Q: The target is an HNH endonuclease: MDKYDHFKLKIDAKPSLFHKQTVRKAVGVALWGKIRKEVLQNCEPTSCSICGYQPHNDQTHRLHVHEKEEYDFENIVVKLTDLDLICVNCHAFHHFGFTQLKASKEKMKELKQHFITVNKCTIDEFEEYRKSLIFKRRPQGQKEVVKINSELSFQDILFGNCKVRYAIAGNIPLKELIIERLKQKGVYYEYN

The starting design is a 64-residue minibinder: MVVQKTPVGIDLIIVVSKEKDGTFTVSVESISPDSDEKIIMGTGLTFEEAERLVERLEEELPFL

Predicted structure:
């Protein structure tokens, strides 16, 4: 029951418990490069899954592979559910707070217009949406901010300092290789 | 060694790290899975200086 469920382009919010905890980082650059190649080869047309931007054949580097994640707080698991291609402008909204720190005023106006165009909404609706995420992030679905005390063990300090593990769901390219790599690192989680 | 993480705004996190020389570094990072970027806000700080910087950032960053 989300007022903004109809938005095609959303600002992502990842729980702080899982900060820096991604399958991409767990499998390493070499395997991730192979995964990216498979995603690009399997996408027809090779285009942004959100806005439809289709780069020229020699500019596919303008598409990012985006991890879709679900979070299991009971088992401390990041579940990778899908891999999508997204363009630079849509990608900027998956880290919008950080984008605001780095982008010029002119670029930010361009990005806001992109959001408005893609979602067929108004600038006022964008700003209302953005504010709703700040309030939602605080009380809902995310653990309280844990201030890390230097006197506690590293594991204790990070709360939820249980090792994060990864599950792989859905039709993920090179799934077996990903699982093998996660098992080698001792961070694979299998439901059942 | 990371000694403090403070989420701010939609997708930012302020990270305080203790360096081997005993000083502290304050940085801002994205929580997003799509980004490894960070911005160093201060290095060579005492812990008290790092805490004051975090407090300033908590006031400034939520409006981004």
């Amino acid at each position: 029951m989300d007022k903004y469920d109809h938005f095609k382009l959303k600002i992502d919010a990842k729980p702080s418990l899982f900060h820096k905890q991604t399958v991409r980082k767990a499998v390493g650059v070499a395997l991730w490069g192979k995964i990216r190649k498979e995603v690009l080869q399997n996408c027809e047309p090779t285009s942004c899954s959100i806005c439809g931007y289709q780069p020229h054949n020699d500019q596919t580097h303008r598409l990012h592979v985006h991890e879709k994640e679900e979070y299991d707080f009971e088992n401390i698991v990041v579940k990778l559910t899908d891999l999508d291609l997204i363009c630079v402008n849509c990608h900027a909204f998956h880290h919008f707070g950080f984008t605001q720190l780095k982008a010029s005023k002119e670029k930010m106006k361009e990005l806001k217009q992109h959001f408005i165009t893609v979602n067929k909404c108004t600038i006022d609706e964008f700003e209302e949406y953005r504010k709703s995420l700040i309030f939602k992030r605080r009380p809902q679905g995310q653990k309280e901010v844990v201030k890390i005390n230097s006197e506690l063990s590293f594991q204790d300090i990070l709360f939820g300092n249980c090792k994060v593990r990864y599950a792989i769901a859905g039709n993920i390219p090179l799934k077996e290789l990903i699982i093998e790599r996660l098992k080698q690192k001792g961070v694979y989680y299998e439901y059942n | 060694m990371v000694v403090q993480k403070t989420p701010v705004g939609i997708d930012l996190i302020i990270v305080v790290s203790k360096e081997k020389d005993g000083t502290f570094t304050v940085s801002v990072e994205s929580i997003s899975p799509d980004s490894d970027e960070k911005i160093i806000m201060g290095t060579g700080l005492t812990f008290e200086e790092a805490e004051r910087l975090v407090e300033r950032l908590e006031e400034e960053l939520p409006f981004l």

How does it sit on the target?

A: The prediction cannot place it with any certainty. All structures and binding effects discussed here are computed, and none is measured.

Q: What happens with binder Val2 to Pro, in the first strand, and Pro62 to Asp, in the helix?

A: Neither old residue has reliable contacts. The mutant ranks higher and becomes the working design. Asp62 forms a salt bridge with target Arg138, while Pro2 makes no consistent contact. The charge pair may help, but the two substitutions cannot be judged separately.

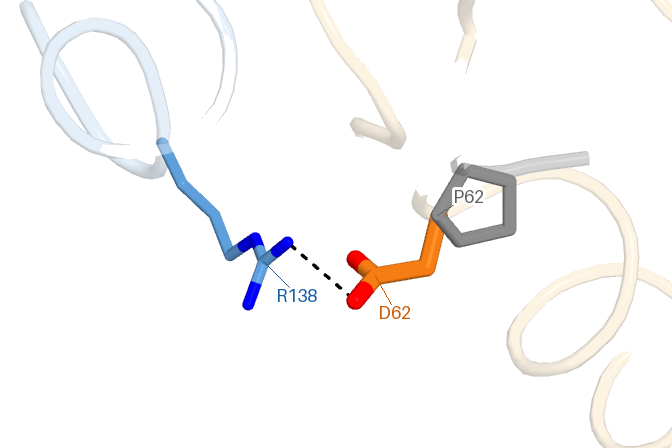
Pro62 to Asp near target Arg138, with the old side chain gray, the new one orange and target residues blue. Each close-up shows one of several predicted models, with close polar atoms joined by dashes; the description keeps to bonds found in a majority of the models.

Q: What about Ile10 to Leu?

A: This binder loop residue rests against target Ile11, Leu133 and Ile134. Predicted affinity holds about level, so Ile10 stays. Leucine retains Leu133 and Ile134, suggesting that either hydrophobic shape suits them.

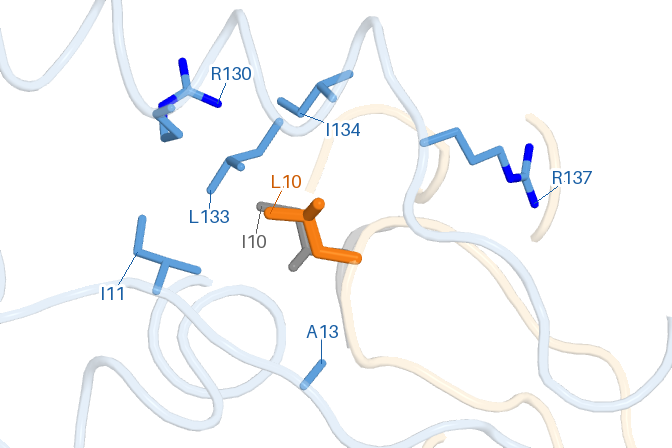
Ile10 to Leu beside target Ile11, Leu133 and Ile134.

Q: And Ile31 to Gln with Asp62 to Gln?

A: Loop residue Ile31 lies against target Lys14 and Ser16, and Asp62 pairs with target Arg138. The mutant ranks about the same and is set aside. Gln31 keeps both neighbours and hydrogen-bonds to the Lys14 backbone, while Gln62 only grazes target Ile134. The salt bridge may be dispensable, or its loss offset.

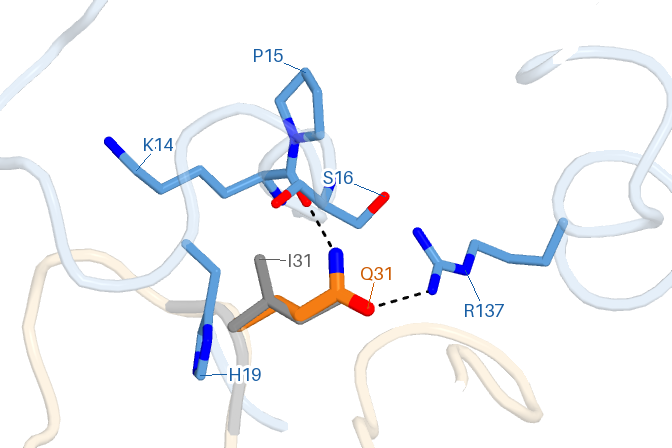
Ile31 to Gln beside target Lys14, Pro15 and Ser16.

Q: What does Pro33 to Leu do?

A: This loop proline touches target Lys14 and Glu69, and its backbone hydrogen-bonds to target Arg24. Predicted affinity rises sharply, and Leu33 joins the working design. It settles against target His95 and Phe98 in a changed pose. Binder Pro2 gains target Phe159, and binder Pro7 and Gly9 gain target Phe135, although binder Asp11 and Asp34 lose hydrogen bonds. Leucine probably gives the loop a hydrophobic anchor against the two rings.

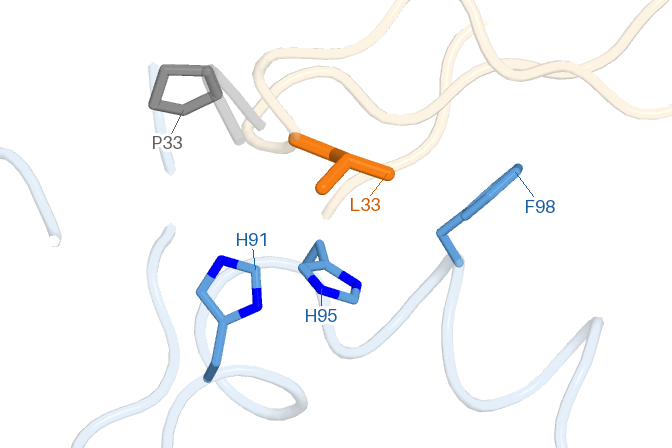
Pro33 to Leu near target His95 and Phe98, with the old binder laid onto the new pose.

Q: How about Gly9 to Tyr with Asp34 to Lys, both in loops?

A: Gly9 shares a backbone hydrogen bond with target Phe135. Asp34 bonds to target Thr22 and Lys25, though it lies near the like-charged target Glu67. The mutant comes out far behind in the prediction and is dropped. It has no dependable placement. Bulk replacing glycine, or a positive charge facing Lys25, could be responsible.

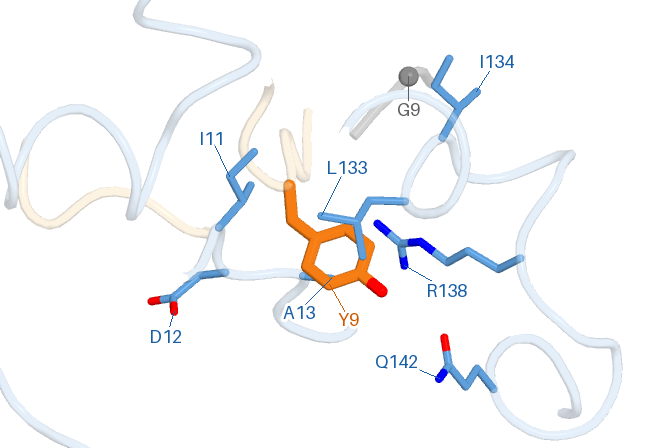
Gly9 to Tyr, laid onto the earlier pose near target Leu133 and Ile134.

Q: What comes of Ser32 to Trp with Phe63 to Gln?

A: In the binder's loops, Ser32 touches target His94 and His95, and the Phe63 backbone bonds to target Arg130. Predicted affinity falls steeply, so neither is kept. Gln63 preserves its bond, but Trp32 trades His95 for target Asp12, Ala13 and Lys14, and the binder's first strand loses packing on target Phe135 and Phe159. The large ring may displace the binder, though Gln63 could contribute.

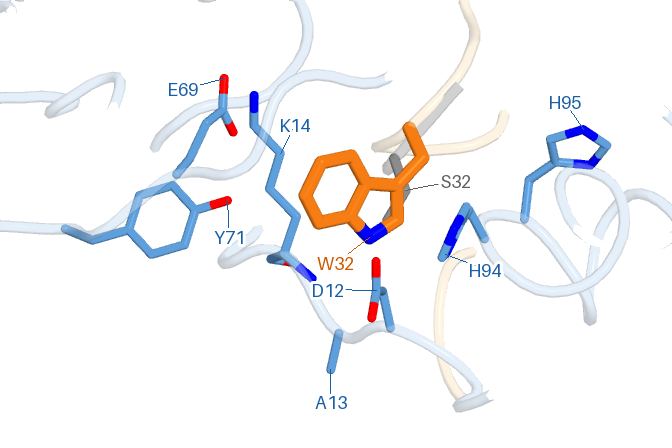
Ser32 to Trp among target Asp12, Lys14, His94 and His95.

Q: And Glu29 to Pro, in the third strand?

A: Glu29 hydrogen-bonds to target His19 and forms a salt bridge with target Lys20. This mutant ranks far lower, and Glu29 stays. No convincing pose emerges. Proline can make neither side-chain bond and, lacking a backbone NH, probably disturbs the strand too.

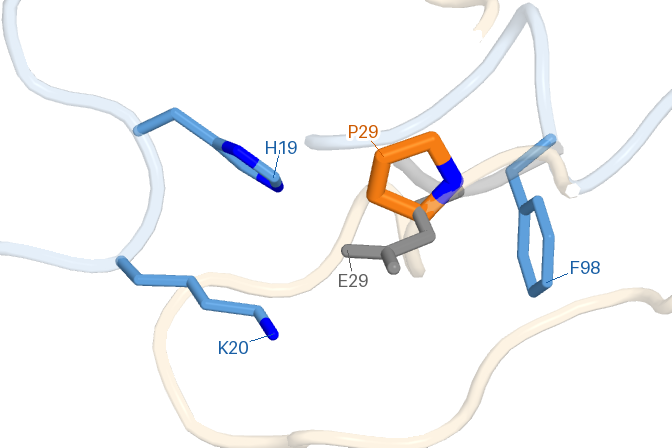
Glu29 to Pro, laid onto the earlier pose near target His19 and Lys20.

Q: What if Ile10 to Leu comes with Met41 to Phe?

A: Ile10 now touches target Arg130, Leu133 and Ile134, while Met41, in the fourth strand, has no lasting target contact. The pair comes out ahead in the prediction and is carried forward. Leu10 exchanges Arg130 for target Arg137, binder Asp11 bonds to the target Phe98 backbone, and binder Asp62 regains target Arg138. Phe41 still lacks a steady partner, and Leu10 alone is neutral in the earlier design, so the cause is unclear.

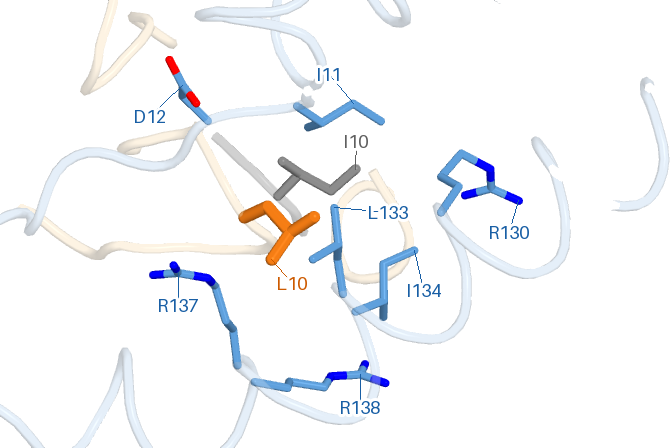
Ile10 to Leu beside target Leu133, Ile134 and Arg137.

Q: How do Pro7 to Leu and Ser30 to His fare?

A: Both are strand positions. Pro7 touches target Ser16, Phe154 and Leu158, while Ser30 meets target Phe98 and bonds through its backbone to target His19. Predicted affinity decreases greatly, and both are discarded. Leu7 retains only Phe154. His30 adds target His95, which binder Asp11 and Ser32 lose, so crowding there is one possible cause.

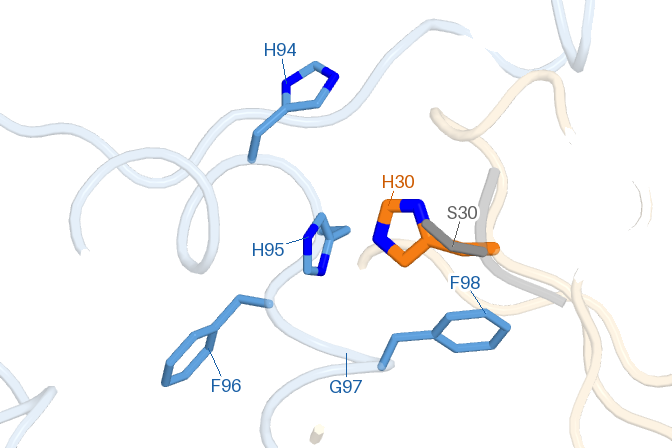
Ser30 to His near target His95 and Phe98.

Q: What about Glu29 to Tyr with Asp36 to Glu?

A: Glu29 holds target His19 and Lys20, and loop residue Asp36 pairs with target Lys25. The mutant ranks lower, leaving the working design unchanged. Tyr29 only brushes the target, while Glu36 bridges to both lysines. That extra pairing apparently cannot replace the bonds of Glu29.

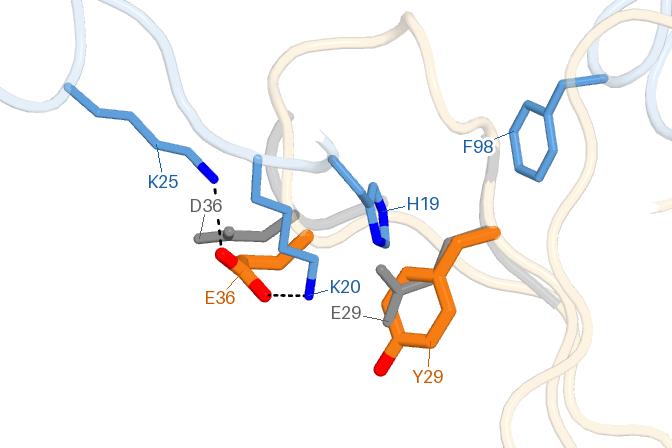
Glu29 to Tyr and Asp36 to Glu near target His19, Lys20 and Lys25.

Q: And the strand substitutions Val3 to Met and Leu12 to Asp?

A: Val3 skims target Phe159, and Leu12 nestles against target Gly97, Phe98 and Leu101. Predicted affinity falls a long way, and neither is retained. The binder can no longer be placed reliably. Burying a charge on that hydrophobic patch is the likelier cause, though Met3 cannot be excluded.

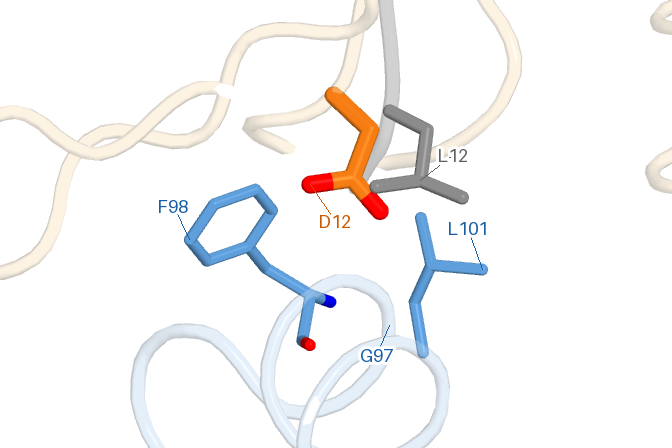
Leu12 to Asp, laid onto the earlier pose near target Gly97, Phe98 and Leu101.

Q: What does Ser30 to Arg do?

A: Ser30 sits against target Phe98, its backbone bonded to target His19. The mutant ranks much lower, so serine stays. Arg30 keeps those contacts and hydrogen-bonds to target His95, but binder Ser32, Leu33 and Asp34 lose contacts with target His95, Phe98 and Thr22, respectively. As with histidine, a larger side chain seems to unseat the neighbouring loop.

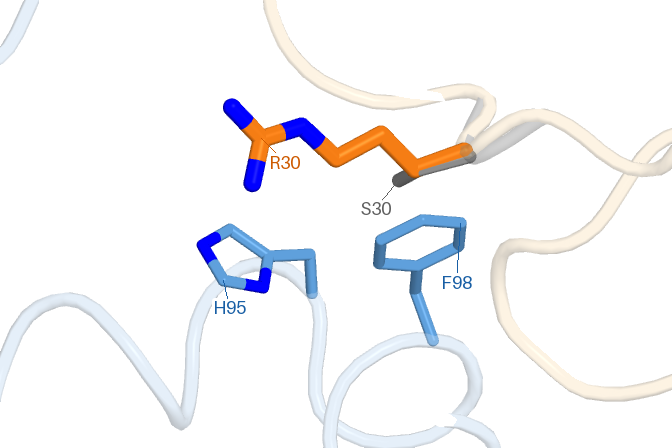
Ser30 to Arg beside target His95 and Phe98.

Q: How about Ser35 to Thr with Asp62 to Lys?

A: Loop residue Ser35 scarcely reaches target Lys25, and Asp62 pairs with target Arg138. Predicted affinity increases, and both enter the working design. The new side chains make only glancing contact, and salt bridges to Arg138 and Lys25 disappear. However, binder Phe63 gains target Phe135, and the binder Leu64 backbone bonds to target Gln100. A better-seated tail may explain the gain, which cannot be assigned to either substitution alone.

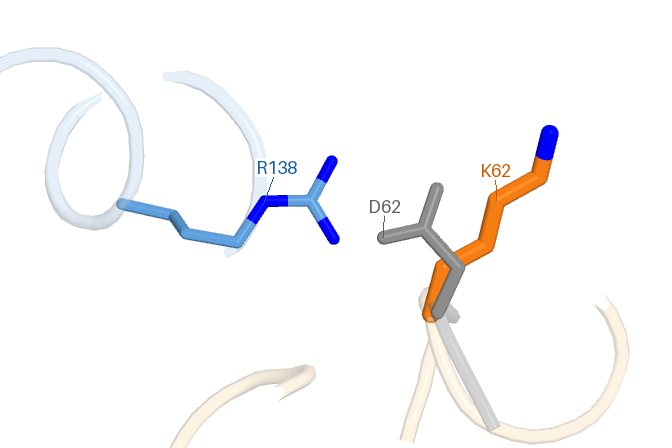
Asp62 to Lys near target Arg138.

Q: And Glu37 to Asp?

A: This loop glutamate lies against target Phe98 and forms a salt bridge with target Lys102. Predicted affinity is essentially unchanged, and Glu37 remains. The shorter aspartate keeps only Phe98, suggesting that the bridge adds little.

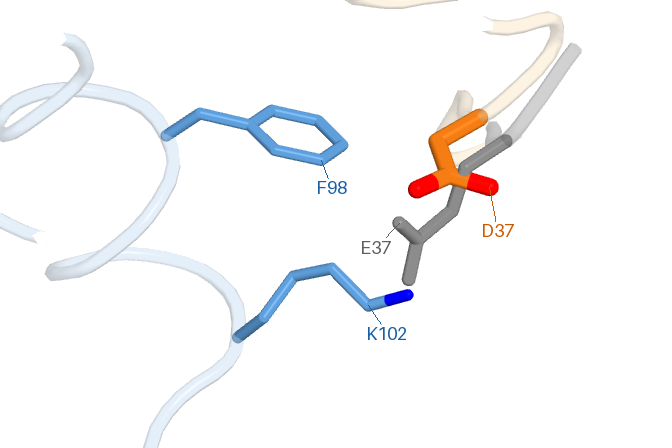
Glu37 to Asp beside target Phe98 and Lys102.

Q: What happens with Thr6 to Val and Ile39 to Val?

A: Thr6, in the first strand, has no regular target partner, while Ile39, in the fourth, touches target Phe98, Leu101 and Lys102. The mutant comes out about even in the prediction and is not adopted. Val39 keeps all three contacts, so a smaller hydrophobic residue appears adequate, although binder Leu12 and Leu64 each lose a contact.

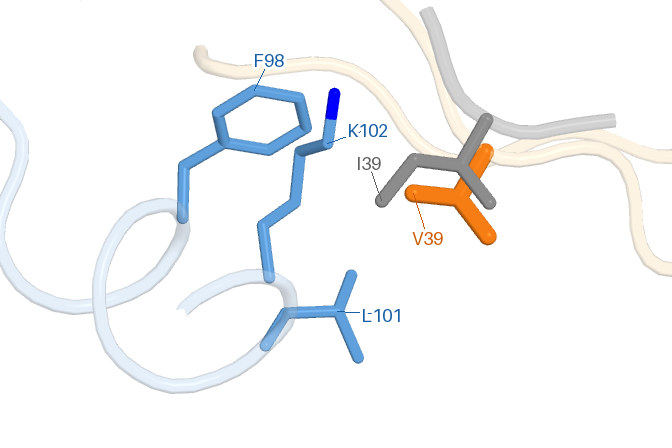
Ile39 to Val against target Phe98, Leu101 and Lys102.

Q: Which design ranks highest overall?

A: It carries Val2 to Pro, Ile10 to Leu, Pro33 to Leu, Ser35 to Thr, Met41 to Phe and Pro62 to Lys. Its modelled interface is confident, and it is expected to be a much stronger binder than the start.

Its sequence is: MPVQKTPVGLDLIIVVSKEKDGTFTVSVESISLDTDEKIIFGTGLTFEEAERLVERLEEELKFL

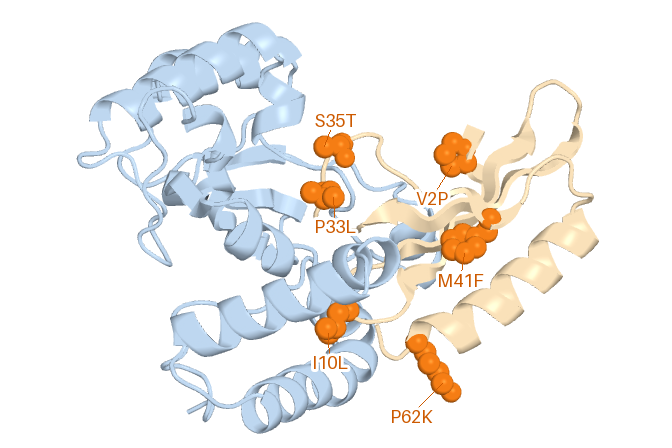
The whole final complex, with the target pale blue, the binder pale orange and side chains that differ from the start as orange spheres.

Q: What does this target want from a binder?

A: The predictions favor hydrophobic side chains around target His95, Phe98 and Leu101, supplied by binder Leu33, Leu12 and Ile39. Leu33 is the clearest single gain, and valine appears tolerated at 39. Binder Leu10 and Phe63 cover a second patch, spanning target Leu133 to Phe135.

Among polar contacts, they favor binder Glu29 facing target His19 and Lys20, and probably binder Asp34 beside target Thr22, Arg24 and Lys25. Salt bridges from binder positions 37 and 62 seem optional.

They also favor a small residue at binder position 30 and disfavor proline at 29. On the less certain evidence of paired substitutions, they argue against bulk at 9 or 32, tyrosine at 29, a negative charge at 12 and a positive charge at 34.